# Nanobody mutations against an SCP2 sterol-binding domain-containing protein

Target, an SCP2 sterol-binding domain-containing protein: MADSGTGGIGGASGAEGIAGLDFASVTPEEFAKIVKGLSGKEITEIAQDGELRARILAEVFARMERQFKPDVAGSLKALIRWKITGVEEVVYETEIAEGTCTVREGRSDAEPRVTLIMSDAEFLKLVSGNASPVTMFMMRKVKIAGDVALASGLTRYFDIPKA

Starting nanobody: QVQLQESGGGLVQAGGSLRLSCAASGSIFNVIGFGWYRQAPGKQRELVAAIDLRGHAGYANSVKGRFTISRDNAANTVYLQMNSLKPEDTAVYYCNVLVLENDEDVEQYWGQGTQVTVSS

Predicted structure:
Amino acid sequence: MADSGTGGIGGASGAEGIAGLDFASVTPEEFAKIVKGLSGKEITEIAQDGELRARILAEVFARMERQFKPDVAGSLKALIRWKITGVEEVVYETEIAEGTCTVREGRSDAEPRVTLIMSDAEFLKLVSGNASPVTMFMMRKVKIAGDVALASGLTRYFDIPKA
Amino acid sequence: QVQLQESGGGLVQAGGSLRLSCAASGSIFNVIGFGWYRQAPGKQRELVAAIDLRGHAGYANSVKGRFTISRDNAANTVYLQMNSLKPEDTAVYYCNVLVLENDEDVEQYWGQGTQVTVSS
Repeated sequence: MADSGTGGIGGASGAEGIAGLDFASVTPEEFAKIVKGLSGKEITEIAQDGELRARILAEVFARMERQFKPDVAGSLKALIRWKITGVEEVVYETEIAEGTCTVREGRSDAEPRVTLIMSDAEFLKLVSGNASPVTMFMMRKVKIAGDVALASGLTRYFDIPKA
Repeated sequence: QVQLQESGGGLVQAGGSLRLSCAASGSIFNVIGFGWYRQAPGKQRELVAAIDLRGHAGYANSVKGRFTISRDNAANTVYLQMNSLKPEDTAVYYCNVLVLENDEDVEQYWGQGTQVTVSS
């Protein structure tokens, strides 16, 4: 293999750059740049590979735990349910309580404070800082059930680049 | 309650440009987003562009690359710069604000609309 980079960002195509990405070490700014460089078509093509899609979603949600800002969250208590609609629906839950953030795959029996429903492409844009919850909501790119106030400001609780 | 006043509509030749303005006044403290919608005769109202308080913008596919939404925070004014206009852009354009009413509800406020007509 002639790839000389660490994770393939500099020389790889968009799809292969994210497929080989070290999600644990990539900076928020680097991740934002990588996602910005992906077309919707490229993201849809990645998502056709069920194993790759599942790995990328798992890595991105694990990253969400690491990006959590306890000081900004304060006393926030929230269960957030994510429904990622791609080729098949994948459910994740983010639980914020007592200054901690825990993410798990699957649906619990608990009542979520808010449920967010969006495509693979819209999810990547949101968590990388390439889209905002408010504009996505207005454009009907996300459906929000429950606490809209929490959803509208959700990204401030995580280390995500601003515009 | 929020009052919205649009201006800038009119008749323009295909390929031309127009700039729409929307001034917001009243109880604007809970505004979380701004939008431009349009409604052509016999069609449903559709979002054209949206912008949040931090300047993140989103666009309908039909206008990407041709239209730009922007804000002047000091003037509480939102703009829609429309370039490379096509006859299919003919519509009444409505300014919209999204207002957070409580933890779970939002409310939308609308202007009266401004007509944009693009002749071939």

The site combined a largely hydrophobic helical patch (target Val134, Thr135, Phe137, Met138, Met139) with a stretch at Gly146–Ala149 and loops at Gly129–Ser132 and Pro161–Ala163. The nanobody's Ile32, Leu47, Ala50 and Leu98 covered the patch, CDR2 reached Ser132 and Ala163, and CDR3 lay along Gly146–Ala149.

Numbering is sequential along each chain, not by an antibody scheme, and every mutation is in the nanobody. All structures and binding effects described here were computed, not measured.

## CDR2 and CDR1 around the helical patch

H56Y/G58A came out ahead of the starting design in the prediction. In CDR2, His56 had touched target Ser132 and Ala163, hydrogen-bonding to the latter's backbone. Tyr56 gave up that bond and rested against Ala131, Ser132 and Lys162. Ala58 added a methyl against target Met139, which glycine had only grazed. Either change could have helped, and both were kept in the running best.

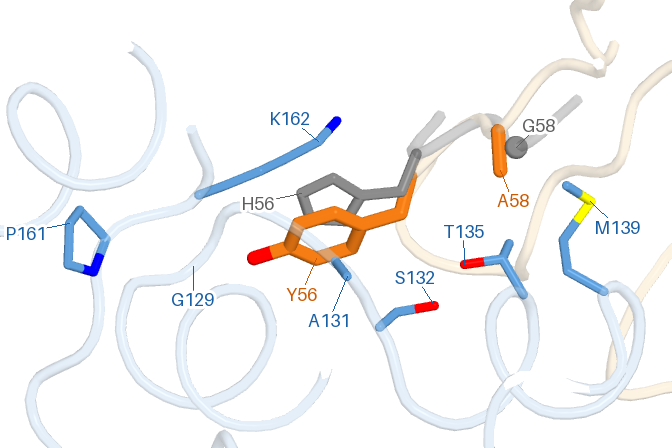
H56Y/G58A near target Ala131, Ser132, Met139 and Lys162, with old side chains gray, new ones orange and target residues blue. Each close-up shows one of several predicted models, with close polar atoms joined by dashes; the discussion ignores those that don't recur across predictions.

G33L was far less likely to bind, by the model. Gly33 in CDR1 had just brushed target Val134 and Met138, and the leucine variant had no reliable pose. Those neighbors are hydrophobic, so the likely problem was lack of room.

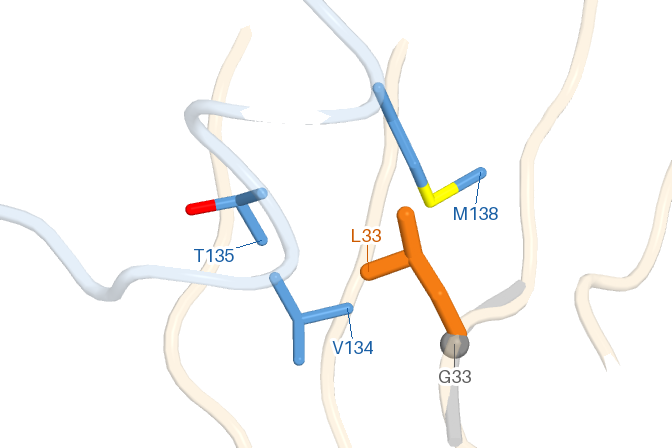
G33L laid onto the earlier design's pose, beside target Val134, Thr135 and Met138.

G33V/I51L/D103Y fell far behind in the prediction. Ile51 in CDR2 had scarcely met target Thr135, while Asp103 in CDR3 had shared a backbone hydrogen bond with target Val148. The variant could not be placed with confidence. Crowding at position 33 was again plausible, though not separable from the other mutations.

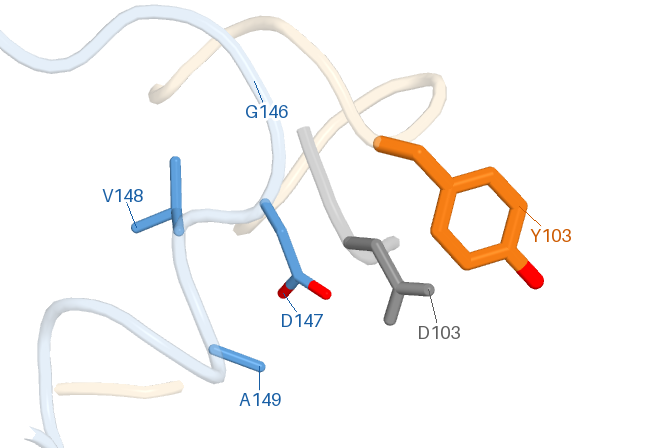
D103Y beside target Gly146, Asp147, Val148 and Ala149.

A58L was inferior to the running best by the score. Leucine kept alanine's contact with target Met139 and also reached Thr135 and Lys141. The extra reach did not pay, perhaps because the larger side chain fitted poorly against the helix.

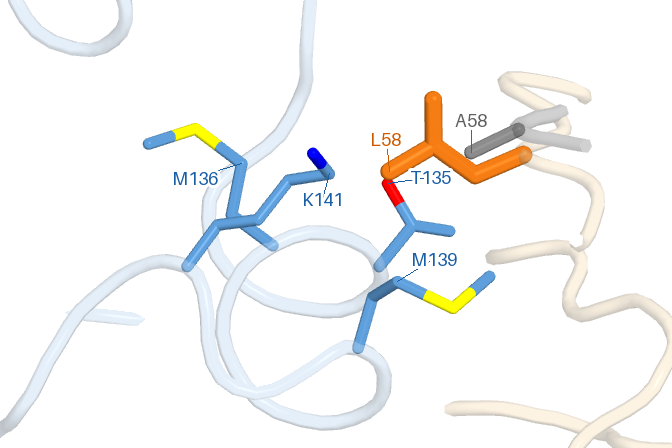
A58L among target Thr135, Met136, Met139 and Lys141.

## CDR3 along Gly146–Ala149, and CDR2 at the loops

E104Y was more likely to bind, by the model. In the running best, Glu104 had touched only target Gly146, whereas Tyr104 covered both Gly146 and Asp147. Replacing a negative charge near an aspartate with a broad, neutral ring probably suited this surface. The nanobody's Asp103 also settled against Ala149, and Tyr56 gained a hydrogen bond to the backbone of target Pro161. E104Y joined the running best.

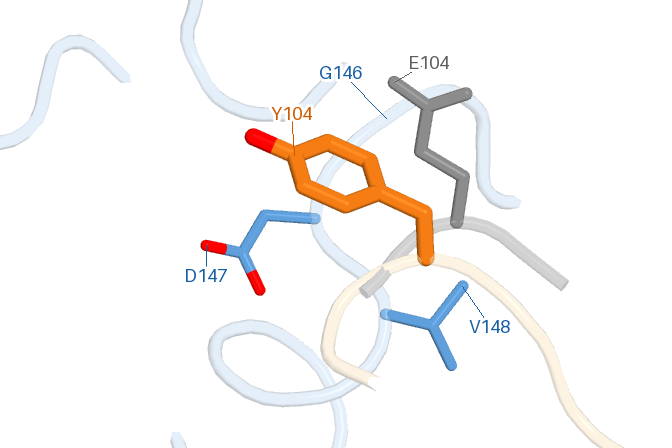
E104Y beside target Gly146, Asp147 and Val148.

By the score, G33S/Y56L was far inferior. Ser33 pressed on target Val134, and the nanobody's Asp52 lost its own contact there. Leu56 still lay along the target's Asn130–Ser132 loop but lost Lys162 and the hydrogen bond to Pro161. Crowding at 33, the missing tyrosine or both could have been responsible.

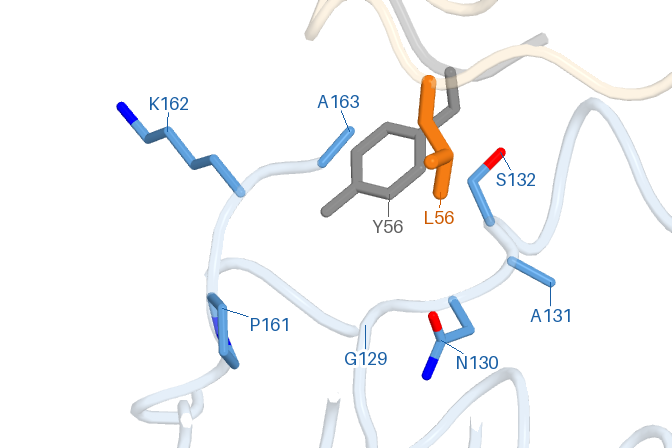
Y56L near target Asn130, Ala131, Ser132, Pro161, Lys162 and Ala163.

The prediction put R54Y/L100Y far behind. Arg54 in CDR2 had leaned on target Lys162, while Tyr54 met Gly153 instead. Leu100 in CDR3 had spanned target Val148 and Ala149, but Tyr100 kept only Ala149, and the nanobody's Asp103 lost its backbone bond and packing there. The ring may have unseated CDR3, although the mutation at 54 could also have mattered.

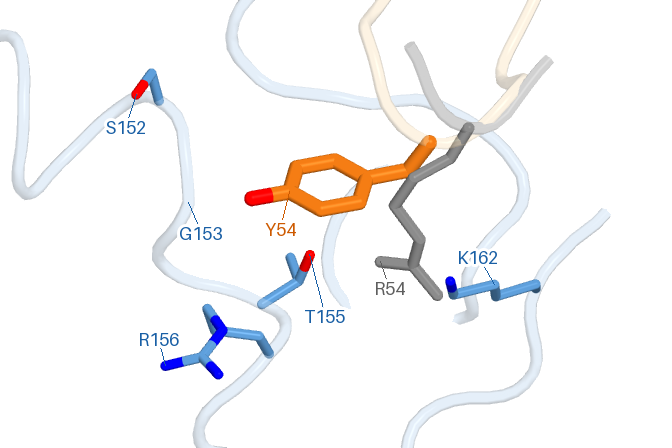
R54Y near target Ser152, Gly153, Thr155, Arg156 and Lys162.

L100E/D103V/Y104K was much less likely to bind, by the model. Glu100 lost target Val148, Val103 retained none of aspartate's backbone bonds to Val148 and Ala149, and Lys104 touched Gly146 alone. A positive charge near target Asp147 might have seemed attractive, but this combination loosened the whole CDR3 contact.

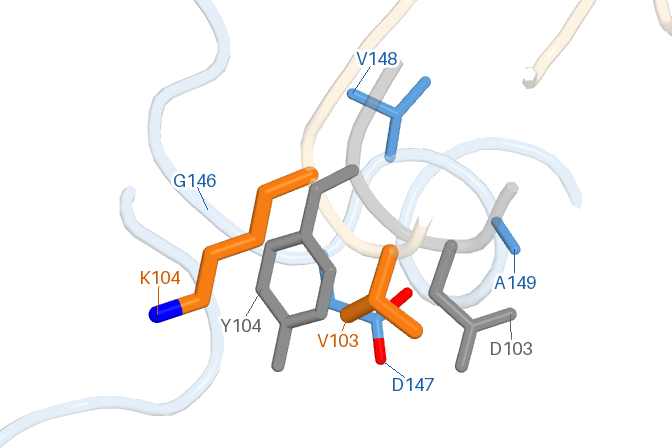
D103V and Y104K beside target Gly146, Asp147, Val148 and Ala149.

I32V/L100Y came out far behind in the prediction. One carbon shorter than isoleucine, Val32 hardly reached target Val134, and Tyr100 again missed Val148. Hydrophobic packing thinned in two places, either of which might explain the drop.

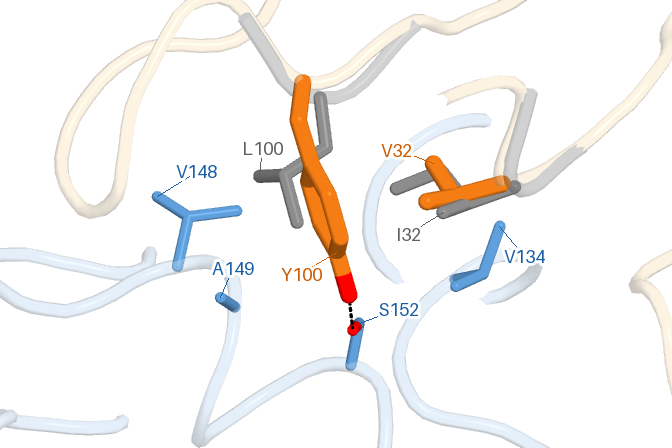
I32V and L100Y with target Val134, Val148, Ala149 and Ser152.

D103S was about level with the running best by the score, and was not adopted. Serine removed a negative charge near target Asp147 and lost the packing on Ala149, yet kept both backbone bonds to Val148 and Ala149. This suggested that the main chain mattered more here than the aspartate side chain.

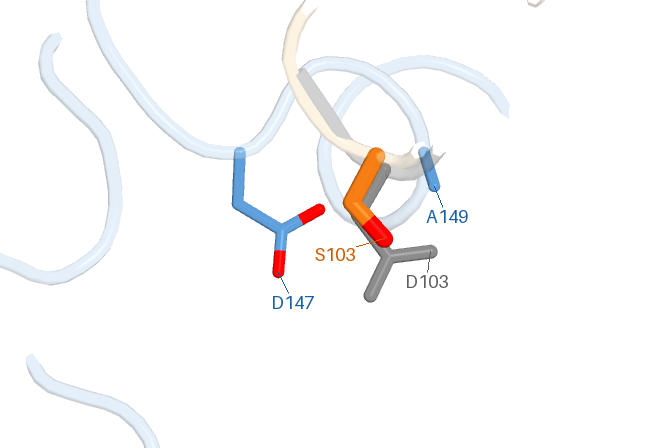
D103S beside target Asp147 and Ala149.

## Both flanks of the helical patch

F34G/Y56F/L100K proved far inferior by the score. Position 34 stayed at the margin of target Met138, though removing its ring may have disturbed the nanobody's own core. Phe56, with no hydroxyl, lost the bond to target Pro161, and Lys100 lost Val148. The nanobody's Ile32 also left Val134, so no single cause stood out.

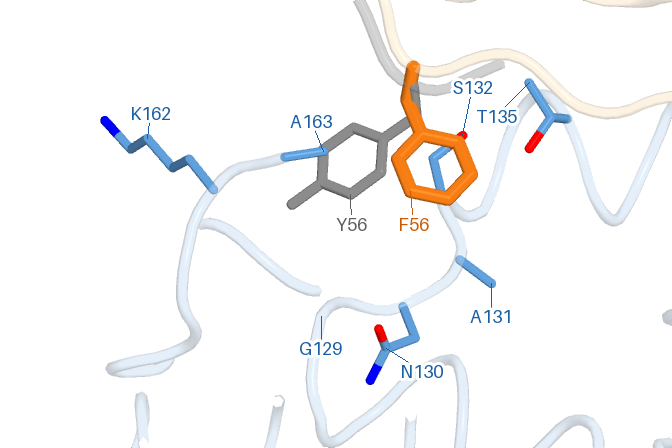
Y56F near target Asn130, Ala131, Ser132, Lys162 and Ala163.

A58V was less likely to bind, by the model. Valine added target Thr135 to the Met139 contact, while the nanobody's Tyr56 switched its hydrogen bond from target Pro161 to Asn130. As with leucine, more contact went with a poorer result, suggesting a space best filled by a methyl.

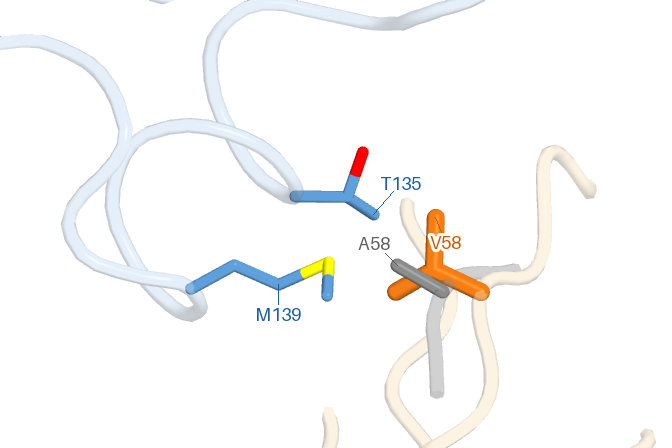
A58V beside target Thr135 and Met139.

Y56N/Y59H/L100E landed far behind in the prediction. Asn56 bonded to the backbone of target Ala163 but no longer covered Ala131 or Lys162. His59, like the tyrosine before it, only skimmed target Met139. Glu100 lost Val148 and brought a negative charge near target Asp147. Lost packing and repulsion probably both contributed.

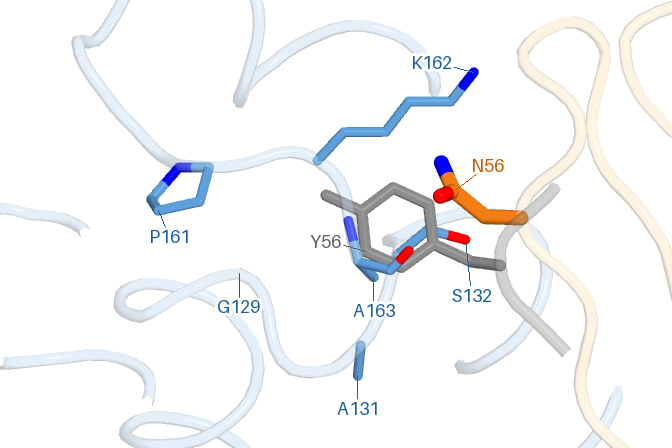
Y56N near target Ala131, Ser132, Pro161, Lys162 and Ala163.

The score rated G33N/Y59H/D103K far inferior. Asn33 put a polar group against target Val134 and Met138, His59 made no lasting contact, and the nanobody's Ala58 lost Met139. Lys103 reached target Asp147 but also approached the like-charged Arg113 and lost the backbone bond to Ala149. Reversing the charge may simply have exchanged one repulsion for another.

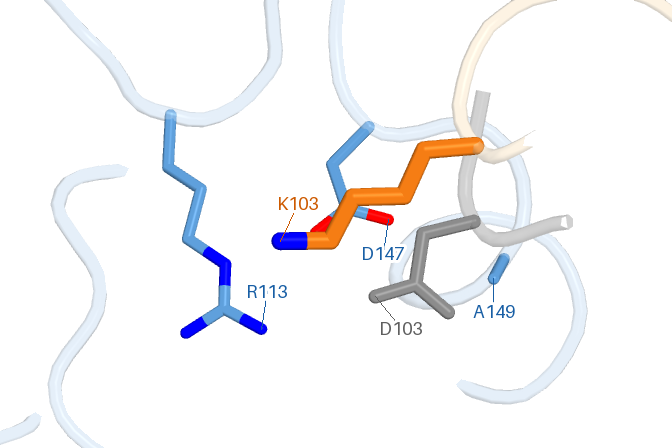
D103K near target Arg113, Asp147 and Ala149.

G55D/D103S/V106Y came out ahead in the prediction. Gly55 had made no stable contact, whereas Asp55 hydrogen-bonded through its backbone to target Lys162. Ser103 preserved both backbone bonds, and position 106 traded target Val148 for Phe137, an aromatic partner for the new ring. The nanobody's Tyr56 now bonded to the backbone of target Gly129 instead of Pro161. Since D103S alone had changed little, the gain probably involved G55D, V106Y or the combination. All three were kept.

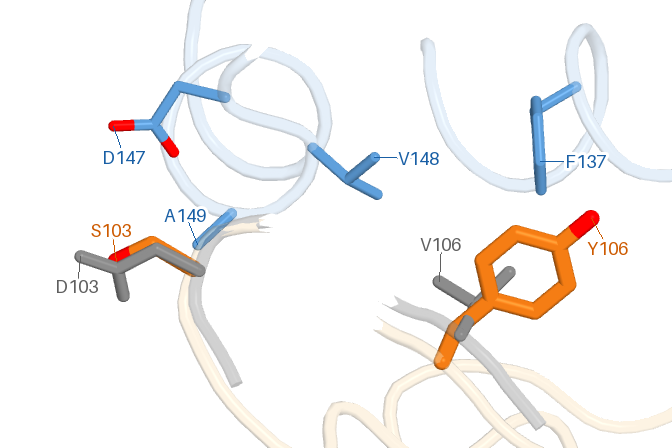
D103S and V106Y with target Phe137, Asp147, Val148 and Ala149.

## The interface as a whole

The overall best design carried G55D/H56Y/G58A/D103S/E104Y/V106Y. It was far superior to the start by the score, and its interface was predicted with confidence.

Its sequence: QVQLQESGGGLVQAGGSLRLSCAASGSIFNVIGFGWYRQAPGKQRELVAAIDLRDYAAYANSVKGRFTISRDNAANTVYLQMNSLKPEDTAVYYCNVLVLENSYDYEQYWGQGTQVTVSS

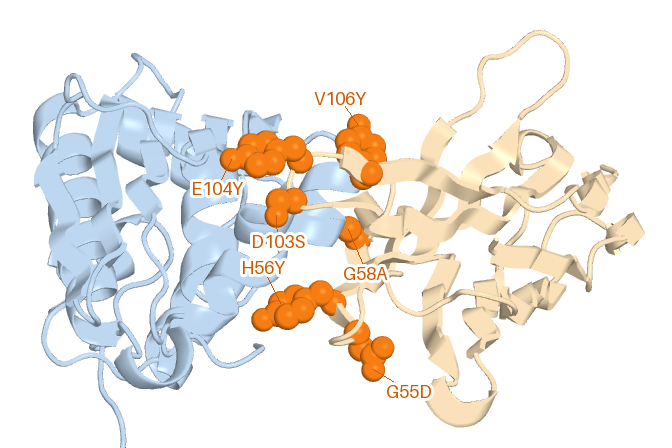
The whole final complex, with the target pale blue, the nanobody pale orange and side chains that differ from the start as orange spheres.

The predictions favored a hydrophobic center, with the nanobody's Ile32, Leu47, Ala50 and Leu98 covering the target's helical patch. Beside it they favored small side chains: glycine at 33, and alanine over valine or leucine at 58.

In CDR2, the favored design had Asp52 bonding to target Ser132, the backbones of Arg54 and Asp55 bonding to Lys162, and Tyr56 offering both a ring and a hydroxyl to the Gly129–Ser132 loop. In CDR3, it had Leu100 across target Val148 and Ala149, serine at 103 keeping the backbone bonds as aspartate had, Tyr104 over Gly146 and Asp147, and Tyr106 on Phe137. Of the adopted mutations, only E104Y showed a predicted gain on its own.

The predictions argued against added bulk at 33 or 58 and against glutamate at 104, near target Asp147. Less firmly, since these changes never came alone, they disfavored replacing Tyr56, putting an aromatic or charged residue at 100, and disrupting the backbone pairing at 103.